The target was the bacterial small ribosomal subunit protein bS20: MANHKSAEKRNRQSQDRRIRNRINRTRMRNAIKAVDAAIVEGSQETAQELLMKAVPVIAKTASKGTIHKKNASRKVSRLTKRVNKMQVVA

The starting binder was a 123-residue nanobody: QVQLQESGGGLVQPGGSLRLSCAASGDISSILRVGWYRQAPGHQRELVAVKTSRGRIRYTESVKGRFTISRDNARKMVYLQMNSLKPEDTAVYYCNAHRLSENEGGFTLSIYWGQGTQVTVSS

A model of the two together, with the target as the first chain:
């Protein structure tokens, strides 16, 4: 009886974690997609504004265990480099 | 949701002027930028002009000094004043808007397009 109730608790916790990870990953993906769209459109000011909003979302995704910290750092670094490339002015 | 409808296209002689209008309906309070694009037959759609919510304006090089983008938030309108028109400006012109939706822990960018209005500059 105790082992059955413990297994049900673990199953519920696993399903909850899976749902949270999907939600967190979607929030991160949408934030990155928004910055990408601003870069493609050539909107430097908008890209910088959205980058500032996306960085904490990516960082929170890692702090919640949905992705590894190194993965989050890489995503932030690559996104930041793309936005900074827009700032090269003649 | 935002819906965009262009108007003001037509046939004009070289050197002439047209003013394109883009009527927006729906929730425009979170629009980050508005823009005009154009597409000639057999060519890719290209940016013509963009205006951000912070007031920055950019034009493609071929229209600088001739075209002016503006926005009237009270009337929910975006305009493109086109002066000194050339045959090379002949295209379907599209209104474009980017809307930012913020929610708990994140945000989403939505991109809206109008149906287009034809501009023809013929000698």
């Amino acid at each position: 009886m105790a082992n059955h109730k413990s297994a049900e608790k673990r199953n519920r916790q696993s399903q909850d974690r899976r749902i949270r990870n999907r939600i967190n990953r979607t929030r991160m993906r949408n934030a990155i997609k928004a910055v990408d769209a601003a870069i493609v459109e050539g909107s430097q000011e908008t890209a910088q504004e959205l980058l500032m909003k996306a960085v904490p979302v990516i960082a929170k995704t890692a702090s919640k265990g949905t992705i590894h910290k190194k993965n989050a750092s890489r995503k932030v670094s690559r996104l930041t480099k793309r936005v900074n490339k827009m700032q090269v002015v003649a | 949701q935002v819906q965009l409808q262009e108007s003001g296209g037509g046939l004009v002689q070289p050197g002439g002027s047209l003013r394109l209008s883009c009527a927006a309906s729906g929730d425009i309070s979170s629009i980050l930028r508005v823009g005009w694009y154009r597409q000639a037959p057999g060519h890719q759609r290209e940016l013509v002009a963009v205006k951000t919510s912070r007031g920055r304006i950019r034009y493609t090089e071929s229209v600088k000094g001739r075209f002016t983008i503006s926005r009237d938030n009270a009337r929910k309108m975006v305009y493109l004043q086109m002066n000194s028109l050339k045959p090379e400006d002949t295209a379907v012109y599209y209104c474009n808007a980017h809307r930012l939706s913020e929610n708990e822990g994140g945000f989403t960018l939505s991109i809206y397009w109008g149906q287009g209005t034809q501009v023809t500059v013929s000698s």

The site was mostly helical. On the target, A31, A34, L50, A54 and V57 offered a nonpolar surface, with the charged R27, E41, E45 and K53 nearby. The nanobody's CDR3 covered the nonpolar part with L100, F107 and L109, while arginines in CDR1 and CDR2 paired with the two glutamates. Numbering runs sequentially along each chain, not by an antibody scheme.

All structures and changes in binding here were computed, not measured. Each mutant was built on and compared with the baseline, the best design up to that point.

With L32Y+I111R, predicted binding went down sharply. Binder L32 in CDR1 had packed against target T46 and L50, and I111 in CDR3 had only grazed target A37. The mutant could not be placed reliably, so the effects of the added ring and the added charge remained unresolved.

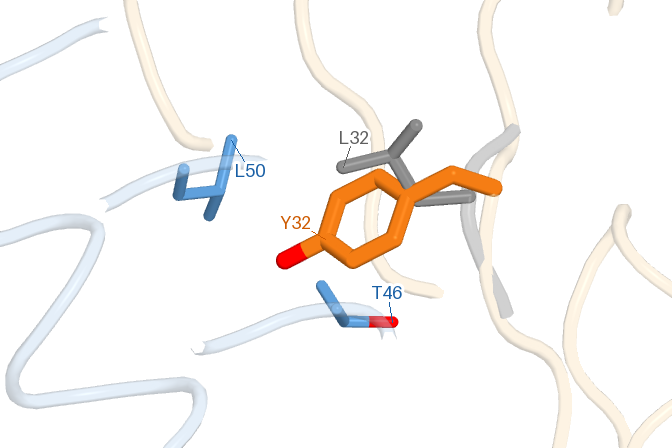
L32Y near target T46 and L50, overlaid on the baseline pose, with the old side chain gray, the new one orange and target residues blue. The close-ups each come from a single predicted structure, whose polar contacts are dashed; the text follows the consensus of the predictions, so the two can differ.

For R33F+L109Y, the computed verdict was strongly unfavorable. Binder R33 in CDR1 had made a salt bridge to target E41 and a hydrogen bond to S43, neither of which a phenylalanine side chain can form. L109 had rested on target A34, where tyrosine may have been too bulky, but no dependable pose emerged to check this.

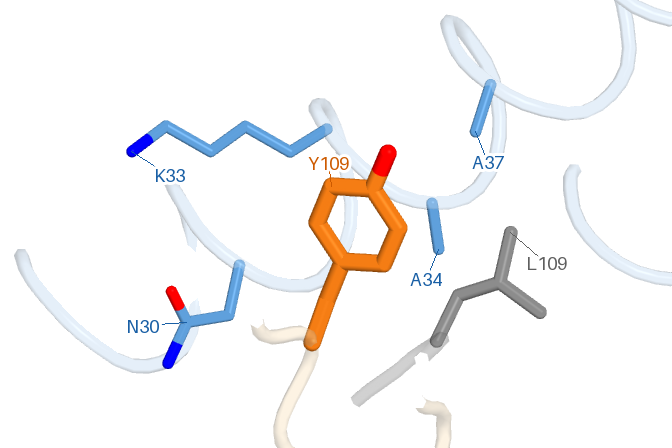
L109Y beside target N30, K33, A34 and A37.

Predicted binding after L109P+I111Y was greatly reduced, again without a trustworthy pose. These CDR3 positions had faced target A34 and A37. Proline restricts the backbone and tyrosine needs room, so either could have disturbed the fit.

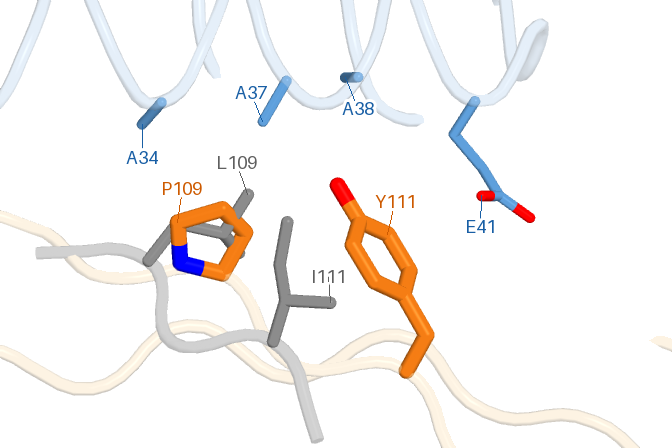
L109P+I111Y beside target A34, A37, A38 and E41.

G105L was a large predicted improvement. The CDR3 glycine had only brushed target R27 and V57, whereas leucine packed on target T26 and hydrogen-bonded through its backbone to N30. Elsewhere, binder R58 traded its hydrogen bond to the target's G42 backbone for a salt bridge to E45, and binder H98 gained a hydrogen bond to target T46. Leucine probably both added packing and steadied a flexible loop. This mutant became the baseline.

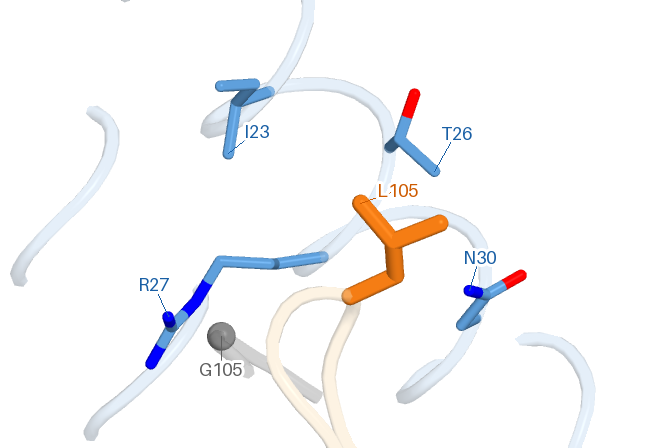
G105L beside target I23, T26, R27 and N30, with the old binder overlaid on the new pose.

With R58Y+L109R, modelled binding fell steeply. In CDR2, tyrosine still touched target E45 but gave up the salt bridge. Baseline L109 lay against target A34, A37, A38, T46 and L50, and arginine kept only T46 while pairing with E41. The new salt bridge apparently could not repay the combined losses.

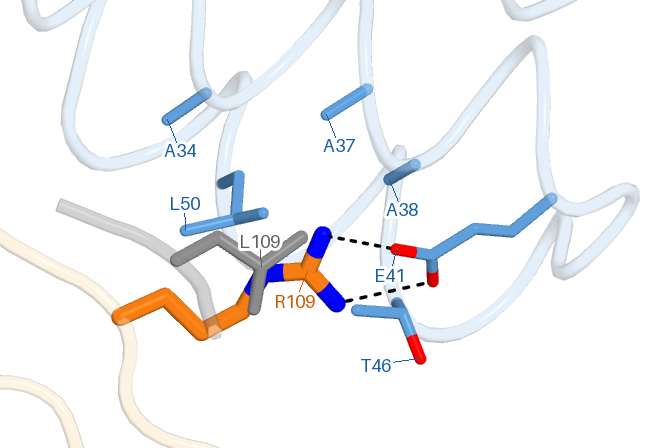
L109R among target A34, A37, A38, E41, T46 and L50.

The predicted verdict on L105G+G106Y was unfavorable. Restoring glycine removed position 105's contacts with target T26 and N30. The neighboring tyrosine, replacing a glycine that hardly reached the target, packed on T26, R27 and N30, but binder F107 lost target A34 and L50. Moving the bulk one residue along seemed to seat the loop less well.

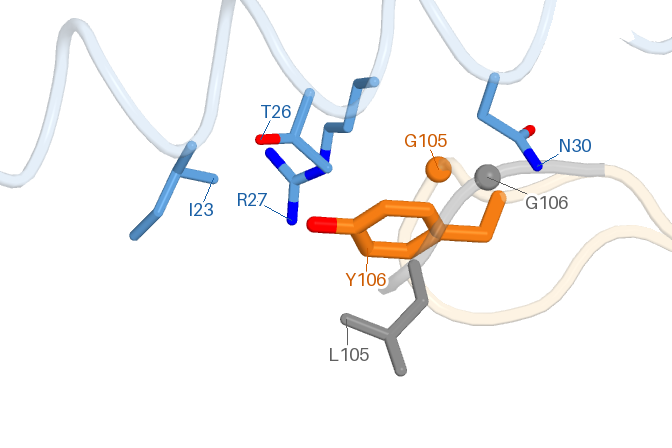
L105G+G106Y beside target I23, T26, R27 and N30, with the old binder overlaid on the new pose.

After R33T+L100D, predicted binding was essentially unchanged. Threonine gave up arginine's bonds to target E41 and S43 but packed on E45 and T46, hydrogen-bonding to the latter. In CDR3, L100 had packed on target L50 and K53, and aspartate exchanged the L50 contact for a salt bridge to K53. Gains and losses may have cancelled, and the baseline stood.

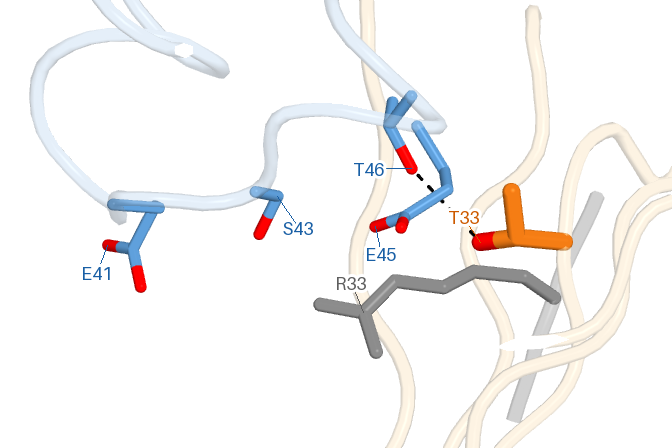
R33T near target E41, S43, E45 and T46.

R58Y+G106D was a predicted impairment. Tyrosine packed on target E45 and A90 in place of the E45 salt bridge. Aspartate, like the glycine before it, scarcely reached target R27, so the opposite charges never paired. Binder L105 also lost target T26 and N30, which may have contributed.

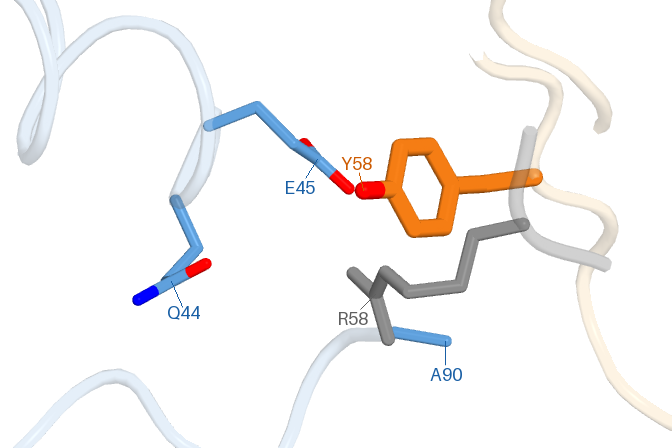
R58Y near target Q44, E45 and A90.

With S110Y, computed binding stayed put. Neither serine nor tyrosine at this CDR3 position made lasting contact with the target, so the ring presumably had nothing to work on. It was not kept.

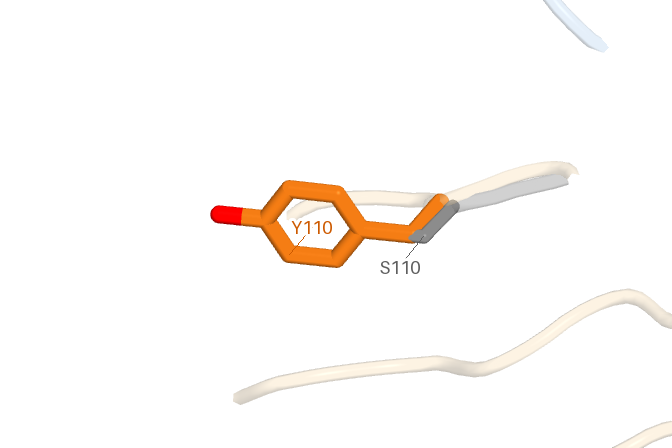
S110Y, with no target residue close enough to draw.

For L105I+L109N, the modelled verdict was heavily unfavorable, and no reliable pose was found. Isoleucine branches close to the backbone, which could have altered position 105's fit against target T26 and N30. Asparagine put a short polar group where L109 had covered the target's alanines and L50.

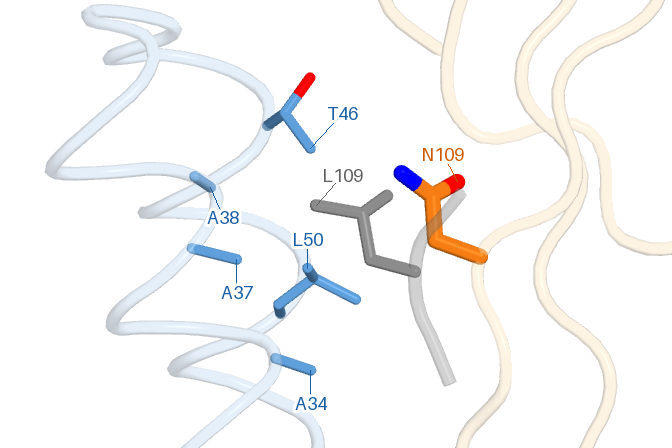
L109N among target A34, A37, A38, T46 and L50.

Predicted binding after G106K+I111M was about the same. Lysine stayed at the fringe of target R27, as glycine had, and methionine packed on target E41, as isoleucine had. The mutated positions did much the same jobs as before, and the baseline was retained.

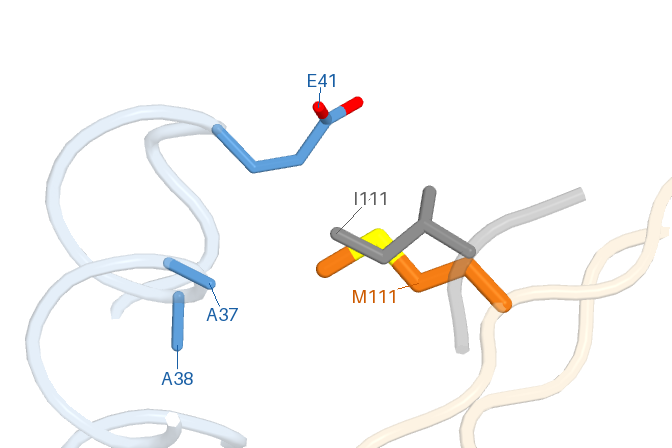
I111M beside target A37, A38 and E41.

R33Y+L100F was a severe predicted impairment. Tyrosine merely packed on target S43, losing arginine's hydrogen bond there and its salt bridge to E41. Phenylalanine kept leucine's partners, target L50 and K53. Since the R33T mutant had tolerated losing the same bonds, poorly accommodated rings were a plausible explanation.

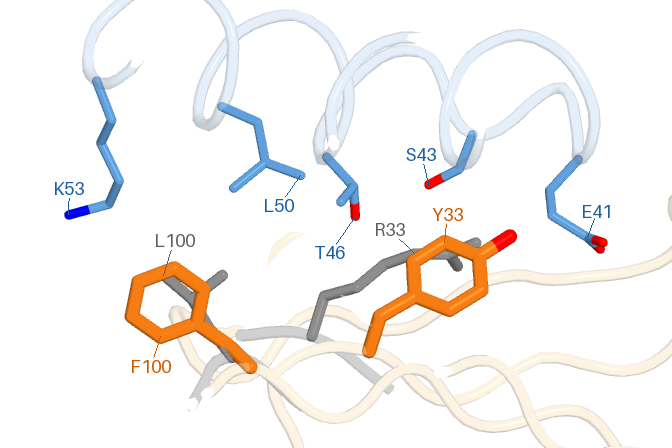
R33Y+L100F near target E41, S43, T46, L50 and K53.

With L109Q, predicted binding dropped sharply, and the binder no longer had a credible pose. This mutant isolated position 109. Glutamine is close to leucine in size, but its amide needs hydrogen-bond partners, which the target's A34, A37, A38 and L50 side chains cannot supply. That suggested nonpolar character mattered here.

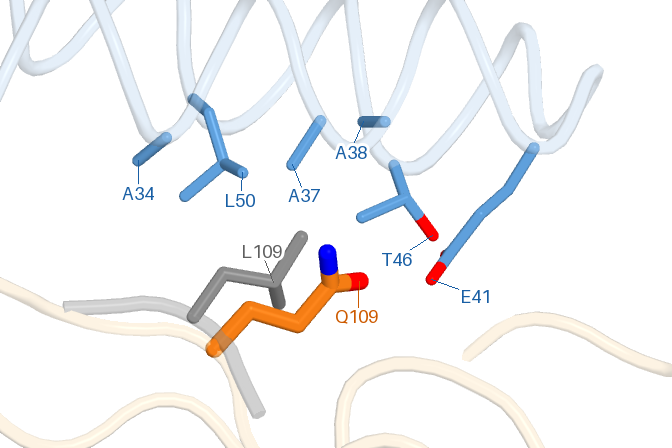
L109Q among target A34, A37, A38, E41, T46 and L50.

The computed verdict on I31F+L32I was favorable. In CDR1, position 31 had no steady target contact before or after, and position 32 still only skimmed target T46, E49 and L50. Binder R33 went from hydrogen-bonding to target S43 to packing on it. These contacts did not explain the gain, but both mutations entered the baseline.

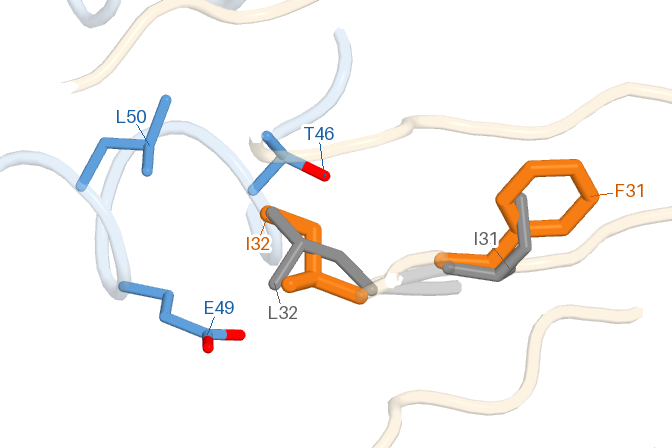
I31F+L32I near target T46, E49 and L50.

Predicted binding after H98Y+E104W improved. In CDR3, histidine had packed on and hydrogen-bonded to target E41 and T46. Tyrosine kept the packing, extended it to S43, and hydrogen-bonded to E41 and S43. Tryptophan preserved position 104's backbone hydrogen bond to target R27 and added packing on I23. A few contacts elsewhere were lost, but the larger rings plausibly covered more of the site's two ends. Neither was tested alone, and both were carried forward.

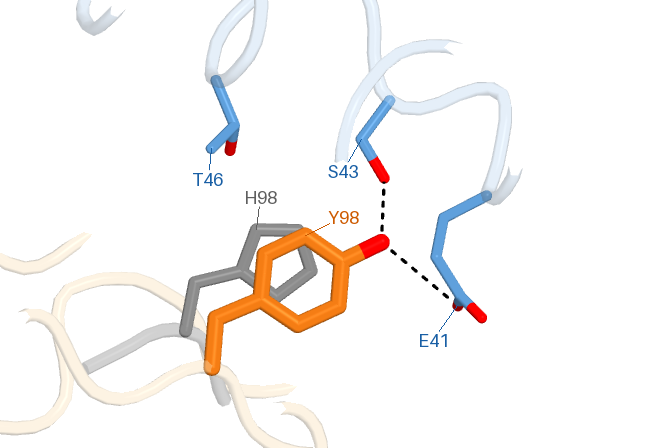
H98Y beside target E41, S43 and T46.

T108V+L109R was a major predicted impairment, with no convincing pose. Binder T108 in CDR3 had packed on target N30, and valine kept its shape while removing the hydroxyl. Arginine brought charge to target A34, A38 and L50, the likelier problem given L109Q.

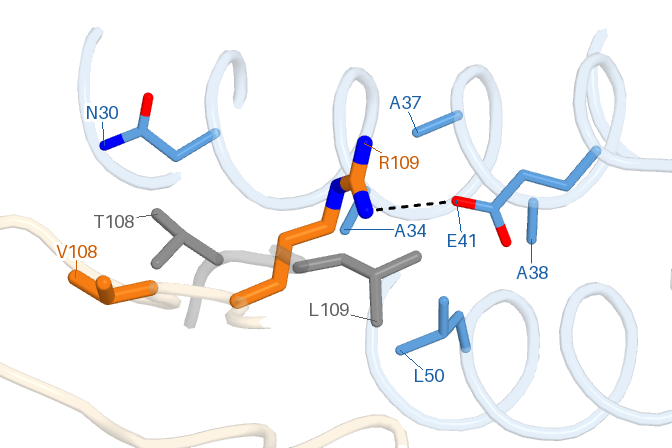
T108V+L109R near target N30, A34, A37, A38, E41 and L50.

With L100W+L105F, modelled binding went far down. Tryptophan added target A31 and A34 to leucine's L50 and K53, while phenylalanine lost position 105's backbone hydrogen bond to target N30. The pose shifted, binder F107 left target A34, and binder E102 lost its salt bridge to target K53. The bigger side chains appeared to displace contacts that already fitted.

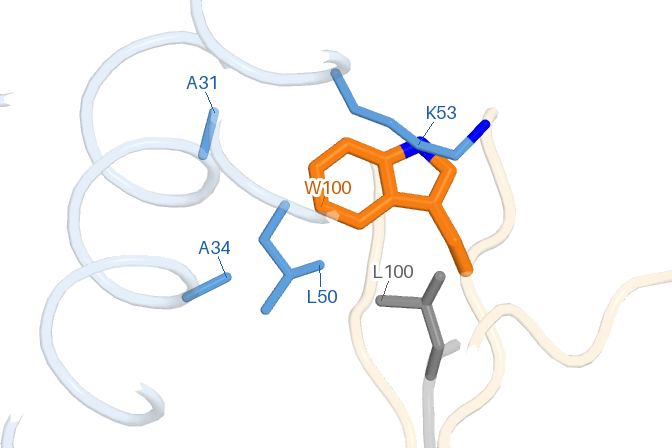
L100W among target A31, A34, L50 and K53.

For N96S+L109R, the predicted verdict was strongly unfavorable, and the pose could not be established. Binder N96 in CDR3 had made only glancing contact with target E41, so shortening it probably mattered less than putting arginine against target A34, A38 and L50.

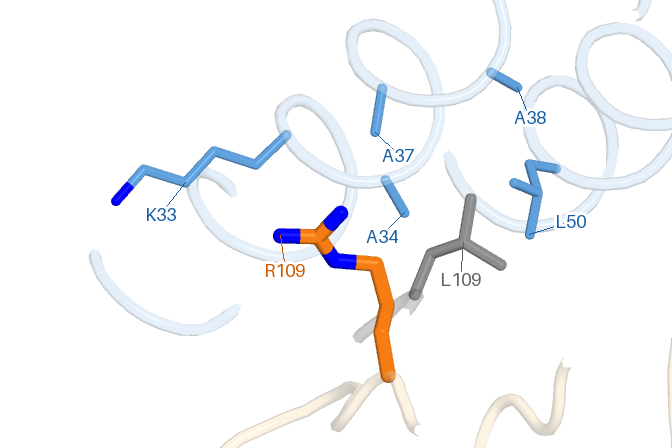
L109R among target K33, A34, A37, A38 and L50.

The best design carried I31F+L32I+H98Y+E104W+G105L, and its predicted binding was far better than the start's, with a confidently modelled interface: QVQLQESGGGLVQPGGSLRLSCAASGDISSFIRVGWYRQAPGHQRELVAVKTSRGRIRYTESVKGRFTISRDNARKMVYLQMNSLKPEDTAVYYCNAYRLSENWLGFTLSIYWGQGTQVTVSS

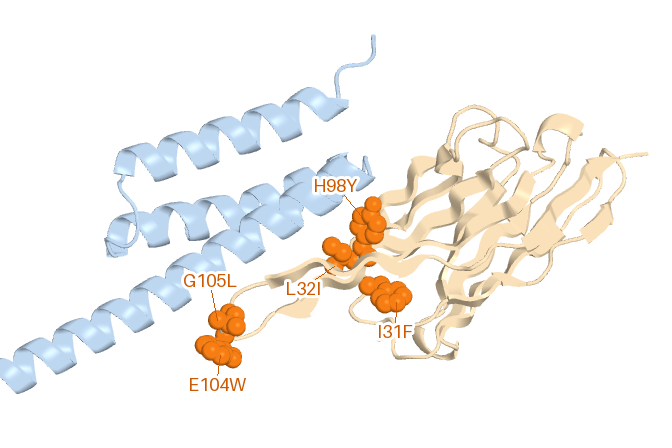
The whole final complex, with the target pale blue, the binder pale orange and side chains that differ from the start as orange spheres.

For this target, the predictions favored a nonpolar CDR3 core, with binder L109 on target A34, A38 and L50, F107 on A31, A34, L50, K53 and A54, and I111 on A37 and E41. Leucine at binder position 105, with its backbone bonded to target N30, gave the clearest single predicted gain. At the edges, they favored the pairing of binder Y98, hydrogen-bonded to target E41 and S43, with W104 against target I23. The best design also kept salt bridges from binder R58 to target E45 and from binder E102 to target K53.

Above all, the predictions argued against replacing binder L109, since every mutant with a polar, charged, aromatic or proline residue there fared far worse. Mutants with rings at binder positions 33, 58, 100 or 105 also lost predicted binding, although each carried a second mutation. What the models favored was a snug nonpolar fit over the target's alanines and L50, with charges and hydrogen bonds around its rim.